Nanobody design against an antibiotic biosynthesis monooxygenase from Bacillota

Target sequence: MIRVVATFTLKPGHVQEAVEMVRELVELTRREAGCAAYDLAQSTKDEDVLVVLEAWESQAHLDAHSASAHFTAIVPRLAALCAVPPVVDTFTQLI

Starting nanobody (both chains are numbered sequentially): QVQLVESGGGLVQAGGSLRLSCVVSGSILSNGIYGWYRQAPGKQRELVAAINNFGETDYVDSVKGRFTISKDNAKKTVYLQMNSLKPEDTADYFCNLFGSPSSGGFVWGQGTQVTVSS

A model of the two together, with the target as the first chain:
Amino acid sequence: MIRVVATFTLKPGHVQEAVEMVRELVELTRREAGCAAYDLAQSTKDEDVLVVLEAWESQAHLDAHSASAHFTAIVPRLAALCAVPPVVDTFTQLI
Amino acid sequence: QVQLVESGGGLVQAGGSLRLSCVVSGSILSNGIYGWYRQAPGKQRELVAAINNFGETDYVDSVKGRFTISKDNAKKTVYLQMNSLKPEDTADYFCNLFGSPSSGGFVWGQGTQVTVSS
Repeated sequence: MIRVVATFTLKPGHVQEAVEMVRELVELTRREAGCAAYDLAQSTKDEDVLVVLEAWESQAHLDAHSASAHFTAIVPRLAALCAVPPVVDTFTQLI
Repeated sequence: QVQLVESGGGLVQAGGSLRLSCVVSGSILSNGIYGWYRQAPGKQRELVAAINNFGETDYVDSVKGRFTISKDNAKKTVYLQMNSLKPEDTADYFCNLFGSPSSGGFVWGQGTQVTVSS
């Protein structure tokens, strides 16, 4: 299982717009083969910080996700709402 | 491994044009989402333009109609054509690969400086 934490630090005033974009991304991504989890969450300390918490059955499934129509259409637009570049960290699940 | 090398920056007068190039090694250009970011002195790095696997492009409002992102798969190169340059466009410009297939992270070039004089 591969776990992913994608962090989006938004420009002030853009949270609602970002959530609306990510709703479609989440819905389509959850239908992908090998997607075990794909959840949007907001930081309790900073309302402008959103994370996507992901779980993929394999690297091949994660790679296919990164090439998908919904990822490639939505992620650049979401990045344009960010105050800083998005940060993506991947992990091999141990427990 | 993917490496990105930018070139084409320099000093240009306001109203002028520059074309930035980003040579990509270690990956098939058509499989990735590529972008140009910029960082002005004392500012955070911001997205300028992006191009996806299908050739679809996106721009921040401040550069729409003036900048064009494109790619040439045969040359493994991503371009940023910058027209009608303004002093506000002065920055370090960085090529970026979104979500590398092999790492899940962002890959950056070393940057190229653009200075627009009035």

All structures and binding outcomes here come from prediction, and none has been measured.

1. The starting nanobody is the first template, the design to beat. What happens on changing its CDR3 phenylalanine 98 to isoleucine? Result: A predicted loss. Phe98 only grazes the target's Val75, Pro76 and Ala79, yet with Ile98 the complex cannot be modelled with confidence. Such light contacts do not explain the loss, though the ring may help support the binder's loop.

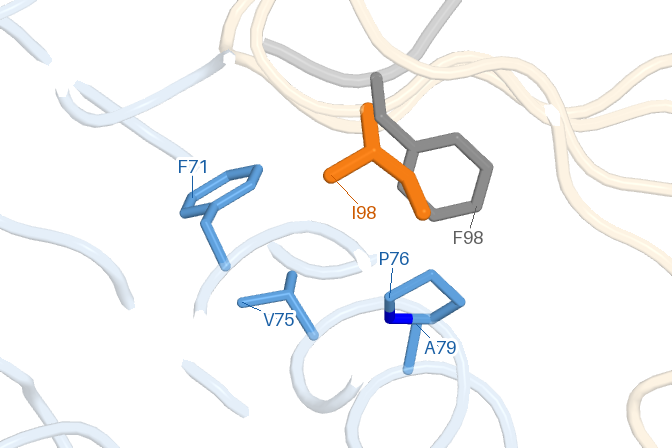
Phenylalanine 98 to isoleucine near the target's Phe71, Val75, Pro76 and Ala79, with the old side chain gray, the new one orange and target residues blue. The close-ups each come from a single predicted structure, whose polar contacts are dashed; some don't hold up in repeat predictions, and the text doesn't count them.

2. How does the binder fare with CDR3 phenylalanine 106 to tyrosine? Result: It ranks about level with the template, which stays. Phe106 rests on the target's Pro86 and Val88, while Tyr106 keeps only Pro86. Elsewhere, the binder's Asn31, Ile33 and Asp58 gain contact with Ala67, Pro76 and Arg77 respectively, but its Asn53 loses a hydrogen bond to the Ala67 backbone. These shifts may cancel out.

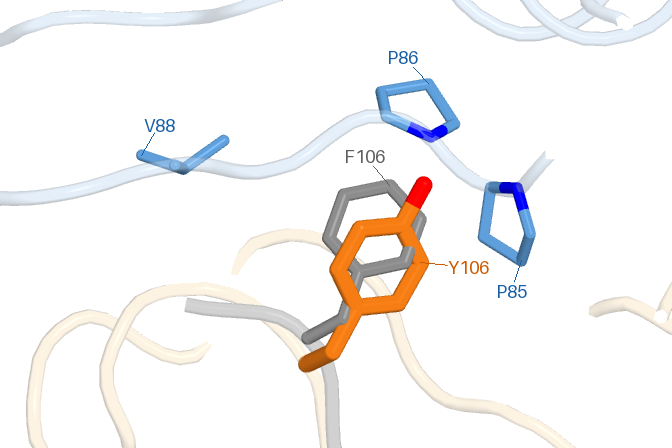
Phenylalanine 106 to tyrosine, with the target's Pro85, Pro86 and Val88.

3. What is the effect of glycine 99 to alanine, in CDR3? Result: The replacement is computed to be unfavorable. Gly99 just brushes the target's Ser66, and the alanine design has no reliable placement on the target. Glycine allows backbone angles that other residues resist, and the loop may need that freedom.

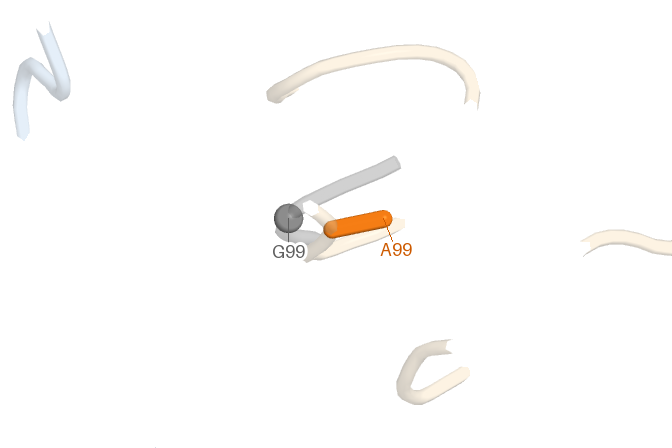
Glycine 99 to alanine, with no target residue near enough to be drawn.

4. And glycine 99 to leucine? Result: This design ranks lower than the template. Leucine offers more hydrophobic surface where glycine hardly meets the target's Ser66, but no trustworthy complex emerges. Since both a small and a large side chain lose, loop shape or lack of room is a plausible cause.

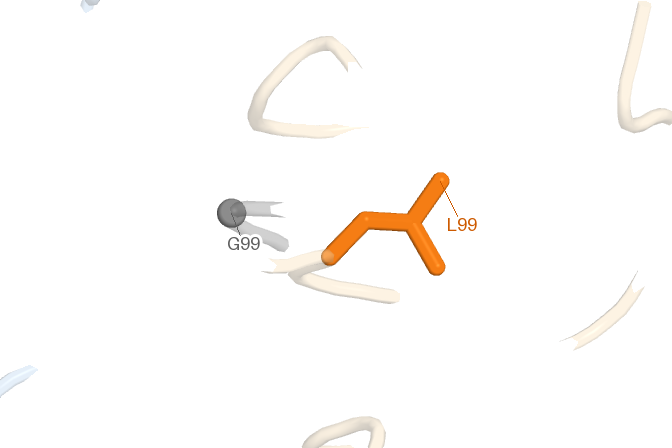
Glycine 99 to leucine, with no target residue within drawing range.

5. In CDR2, what follows from phenylalanine 54 to tyrosine? Result: A predicted gain, and this design becomes the template. Either ring lies against the target's Ala69. The new contacts arise elsewhere: the binder's Ile33 reaches Val75 and Pro76, and its Asn53 forms a hydrogen bond with Thr72. The added hydroxyl may help seat the neighboring loops on this helical surface.

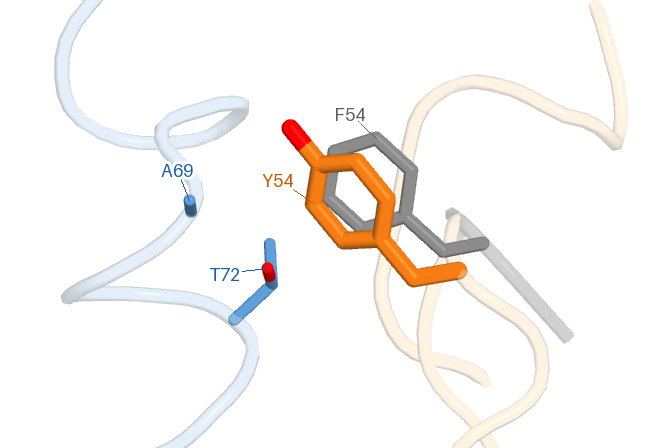
Phenylalanine 54 to tyrosine, with the target's Ala69 and Thr72.

6. What does asparagine 52 to glutamate do in CDR2? Result: The design is predicted to bind much more weakly. Asn52 sits against the target's Thr72 and hydrogen-bonds to its backbone, whereas Glu52 yields no dependable binding arrangement. Glutamate is longer and charged, and it cannot donate a hydrogen bond as an amide can, so it probably fits this spot poorly.

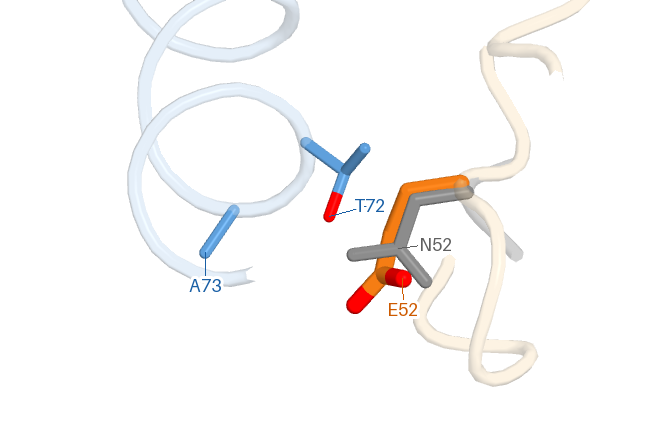
Asparagine 52 to glutamate, with the target's Thr72 and Ala73.

7. How does CDR3 phenylalanine 106 to tryptophan compare with the template? Result: It ranks lower. Phe106 here touches the target's Pro86. Trp106 keeps that contact, adds Val88 and hydrogen-bonds to the Pro86 backbone, but the binder's Ala50 loses contact with Pro76. The larger ring may gain its local contacts by disturbing the fit elsewhere.

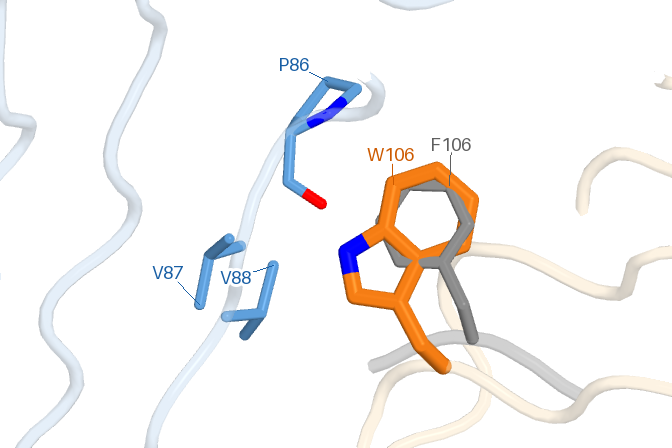
Phenylalanine 106 to tryptophan, with the target's Pro86, Val87 and Val88.

8. What comes of isoleucine 33 to aspartate, in CDR1? Result: A large predicted loss. Ile33 nestles among the target's Phe71, Thr72, Val75 and Pro76, and with Asp33 the binder cannot be confidently positioned. This patch is mostly nonpolar, so the replacement probably removes hydrophobic packing while placing a charge where it has no good partner.

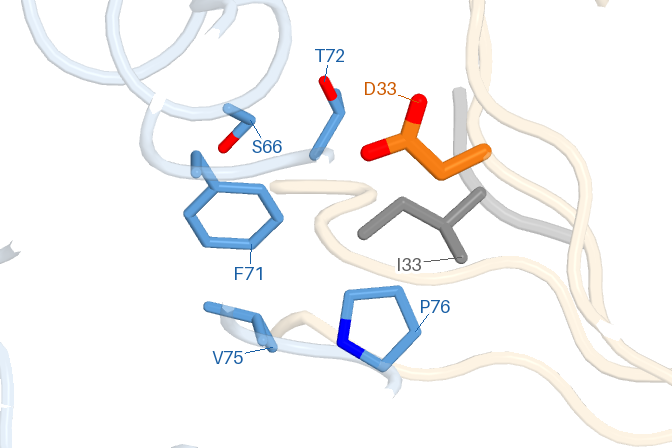
Isoleucine 33 to aspartate, with the target's Ser66, Phe71, Thr72, Val75 and Pro76.

9. What about aspartate 58 to glutamate, in CDR2? Result: The replacement is computed to be favorable and is carried forward. Both side chains lie against the target's Pro76 and Arg77, so the contacts alone do not explain the gain. Glutamate's extra methylene may cover this stretch of helix better, though no salt bridge to Arg77 is seen.

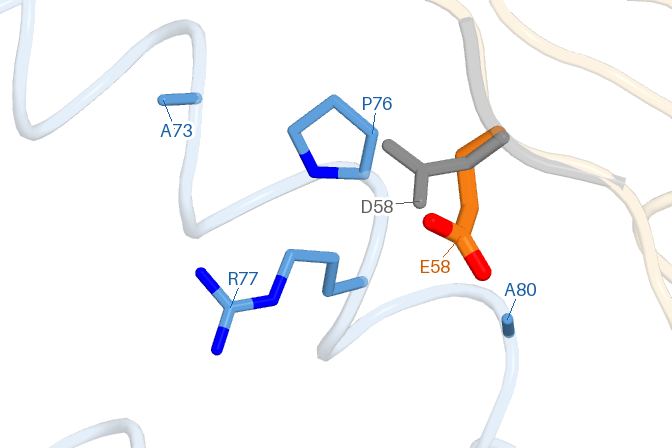
Aspartate 58 to glutamate, with the target's Ala73, Pro76, Arg77 and Ala80.

10. With Tyr54 and Glu58 in the binder, how does phenylalanine 106 to tyrosine fare? Result: The ranking is essentially unchanged, and the template keeps Phe106. Here the phenylalanine touches the target's Pro85, while tyrosine lies on Pro86 and hydrogen-bonds to its backbone. The binder also gains an Asn52 hydrogen bond to Thr72 and a Phe98 contact with Pro86. Extra contacts need not bring a predicted gain.

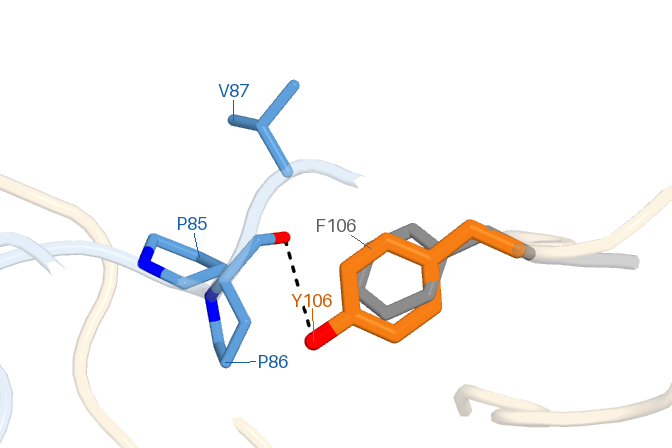
Phenylalanine 106 to tyrosine, with the target's Pro85, Pro86 and Val87.

11. What happens with CDR2 asparagine 52 to tyrosine? Result: The design ranks far lower. Asn52 fits against the target's Thr72 and bonds to its backbone, but the tyrosine design has no convincing bound structure. A bulky ring probably cannot occupy the space or reproduce the short amide's hydrogen bond.

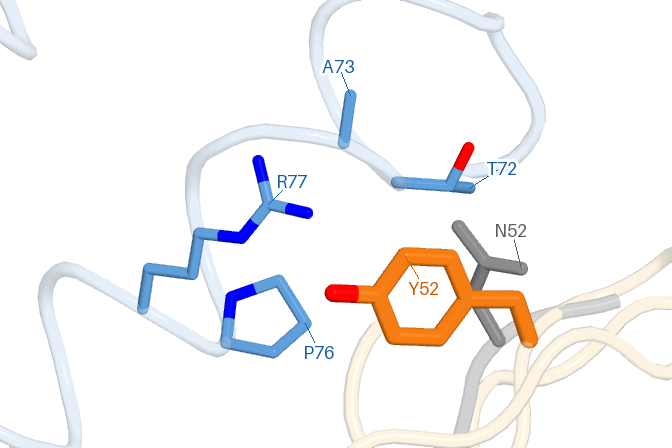
Asparagine 52 to tyrosine, with the target's Thr72, Ala73, Pro76 and Arg77.

12. And asparagine 52 to serine? Result: A predicted loss, though milder than with glutamate or tyrosine. Ser52 still touches the target's Thr72, and the binder's Tyr54 now does too, but the hydrogen bond to the Thr72 backbone is gone. Serine seems small enough to fit but too short to make that bond.

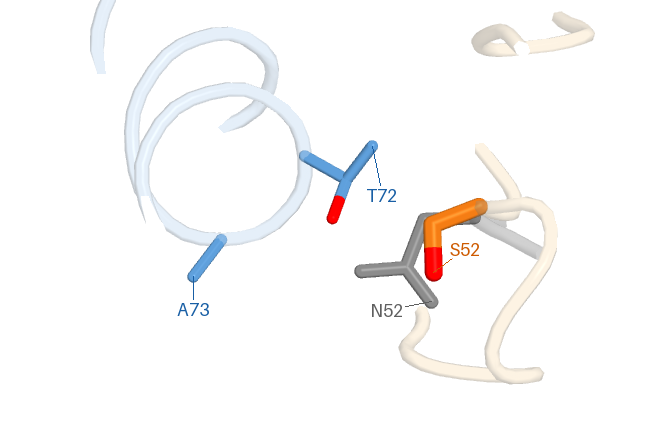
Asparagine 52 to serine, with the target's Thr72 and Ala73.

13. Next door in CDR2, what is the effect of asparagine 53 to methionine? Result: The design is predicted to bind more weakly. In this template Asn53 only skims the target's Ala67 and Thr72, while Met53 settles against Thr72. Closer packing does not account for a loss. Asparagine hydrogen-bonds to these residues in some other models, so its polar group may matter.

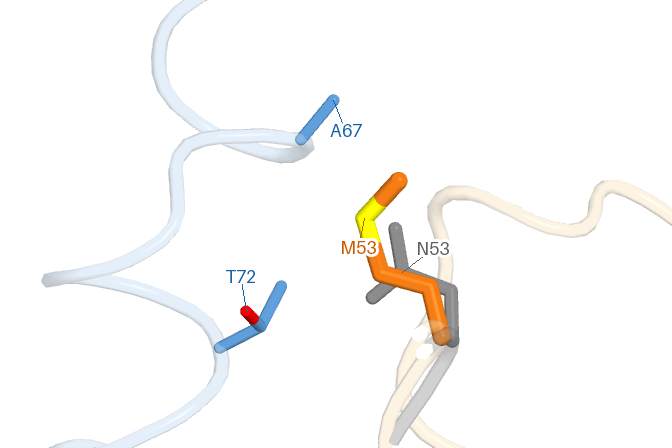
Asparagine 53 to methionine, with the target's Ala67 and Thr72.

14. How does serine 100 to valine fare in CDR3? Result: It is computed to be about neutral and is not adopted. Ser100 touches the target's Asp63, whereas Val100 makes no consistent contact with the target. The serine's contact therefore appears to contribute little.

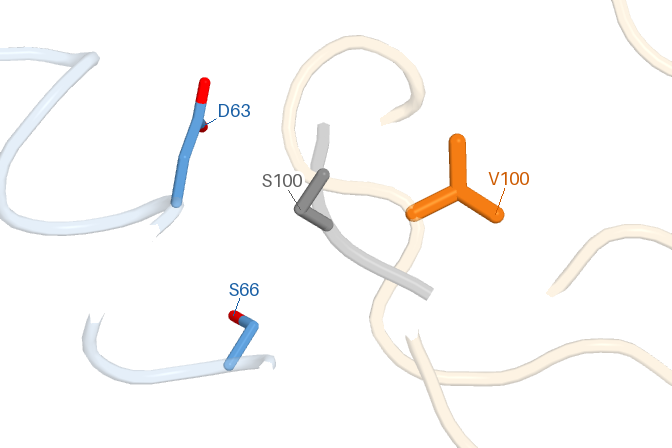
Serine 100 to valine, with the target's Asp63 and Ser66.

15. What follows from CDR2 glutamate 58 to phenylalanine? Result: The design ranks higher and becomes the template. Phe58 keeps the contacts with the target's Pro76 and Arg77 and extends to Ala80. The binder's Leu47 also gains Pro76, Tyr54 gains Ser68, and Asn52 adds a hydrogen bond to Thr72. A flat ring can lie along both proline and arginine, so coverage probably matters more here than negative charge.

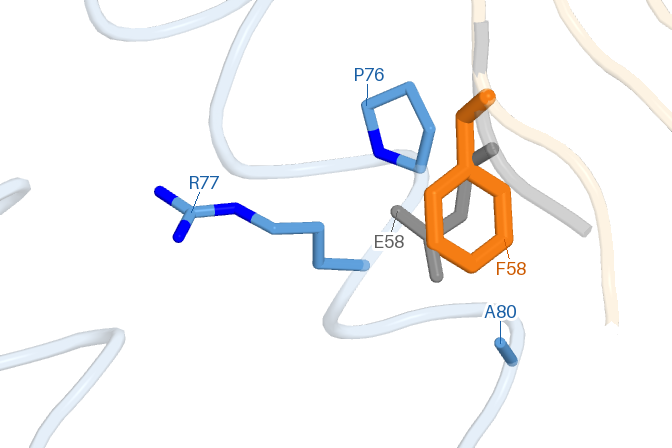
Glutamate 58 to phenylalanine, with the target's Pro76, Arg77 and Ala80.

16. What does CDR3 phenylalanine 106 to methionine do? Result: The design is predicted to bind more tightly and takes over as the template. Phe106 rests on the target's Pro86, which Met106 scarcely reaches, while the backbone of the binder's Ser102 gains a hydrogen bond to Asp63. A slimmer, flexible side chain may let CDR3 settle better. That would fit tyrosine's neutral outcomes and the loss with bulkier tryptophan.

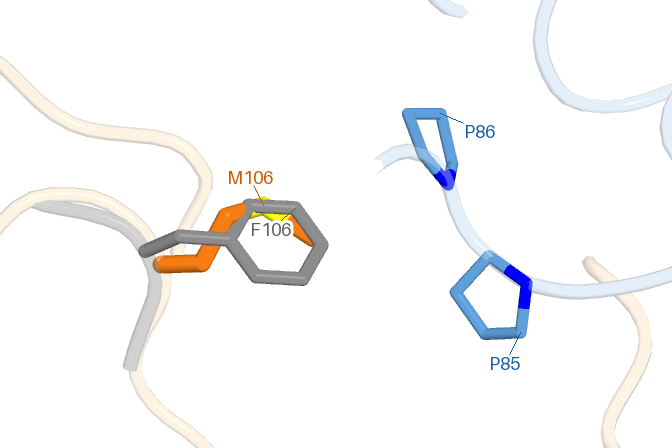
Phenylalanine 106 to methionine, with the target's Pro85 and Pro86.

17. Now that the binder carries Phe58 and Met106, what comes of asparagine 52 to tyrosine? Result: The replacement is computed to be strongly unfavorable. Asn52 in this template lies against the target's Thr72 and hydrogen-bonds to both its backbone and its side chain. Tyr52 again leaves the binding arrangement unresolved, suggesting that the other replacements have made no room for a ring.

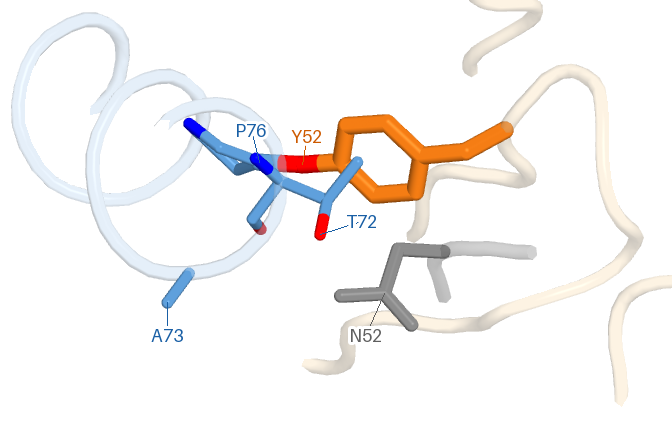
Asparagine 52 to tyrosine, with the target's Thr72, Ala73 and Pro76.

18. How does CDR2 phenylalanine 58 to leucine compare? Result: A predicted loss, so Phe58 stays. Leu58 touches the target's Pro76 and Arg77 but falls short of Ala80. The contacts that arrived with Phe58 also vanish: Leu47 with Pro76, Tyr54 with Ser68, and the added hydrogen bond from Asn52 to Thr72. The ring's reach and shape seem to count beyond hydrophobicity alone.

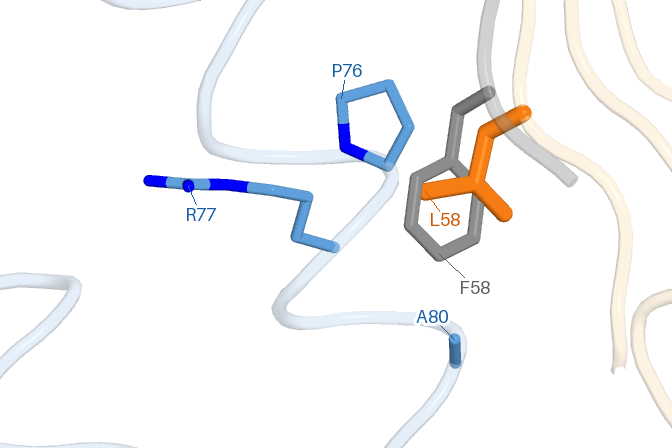
Phenylalanine 58 to leucine, with the target's Pro76, Arg77 and Ala80.

The best design overall is design 16, which ranks far higher than the starting nanobody and has a confidently predicted interface. It carries phenylalanine 54 to tyrosine, aspartate 58 to phenylalanine (by way of glutamate) and phenylalanine 106 to methionine.

Final sequence: QVQLVESGGGLVQAGGSLRLSCVVSGSILSNGIYGWYRQAPGKQRELVAAINNYGETFYVDSVKGRFTISKDNAKKTVYLQMNSLKPEDTADYFCNLFGSPSSGGMVWGQGTQVTVSS

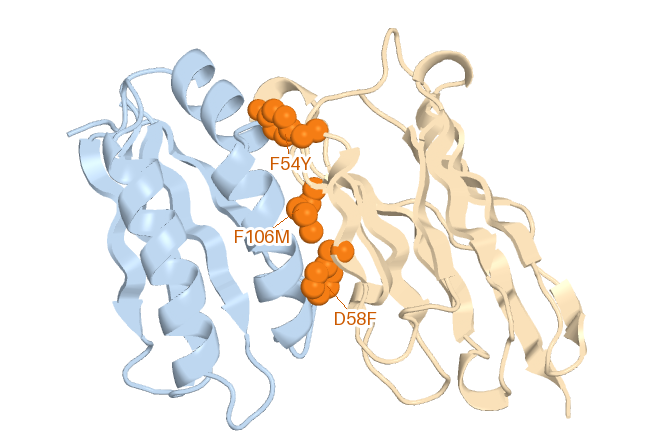
The whole final complex, with the target pale blue, the binder pale orange and the side chains that differ from the start as orange spheres.

The predictions favor a binder that covers the target's helical surface from Phe71 to Ala80 with nonpolar side chains. The binder's Ile33 lies on Phe71, Thr72, Val75 and Pro76, and an aromatic ring at 58 spans Pro76, Arg77 and Ala80. Phe98, which in the final model touches Phe71, Val75, Pro86 and Val88, is preferred to isoleucine. The framework residues Tyr37, Gln44, Arg45 and Trp108 meet the target's Val84–Pro85 loop, but their importance was not tested.

Among the binder's polar groups, the predictions favor asparagine at 52, hydrogen-bonded to the target's Thr72, along with asparagine at 53 and tyrosine at 54, both bonded to the Ala67 backbone in the final model. In CDR3 they favor glycine at 99 and flexible methionine at 106, with Ser102 bonding to the target's Asp63, while position 100 accepts serine or valine. They weigh most heavily against aspartate at 33 and a long or bulky side chain at 52. They also disfavor serine at 52, methionine at 53, leucine in place of the ring at 58, added side chains at 99 and tryptophan at 106.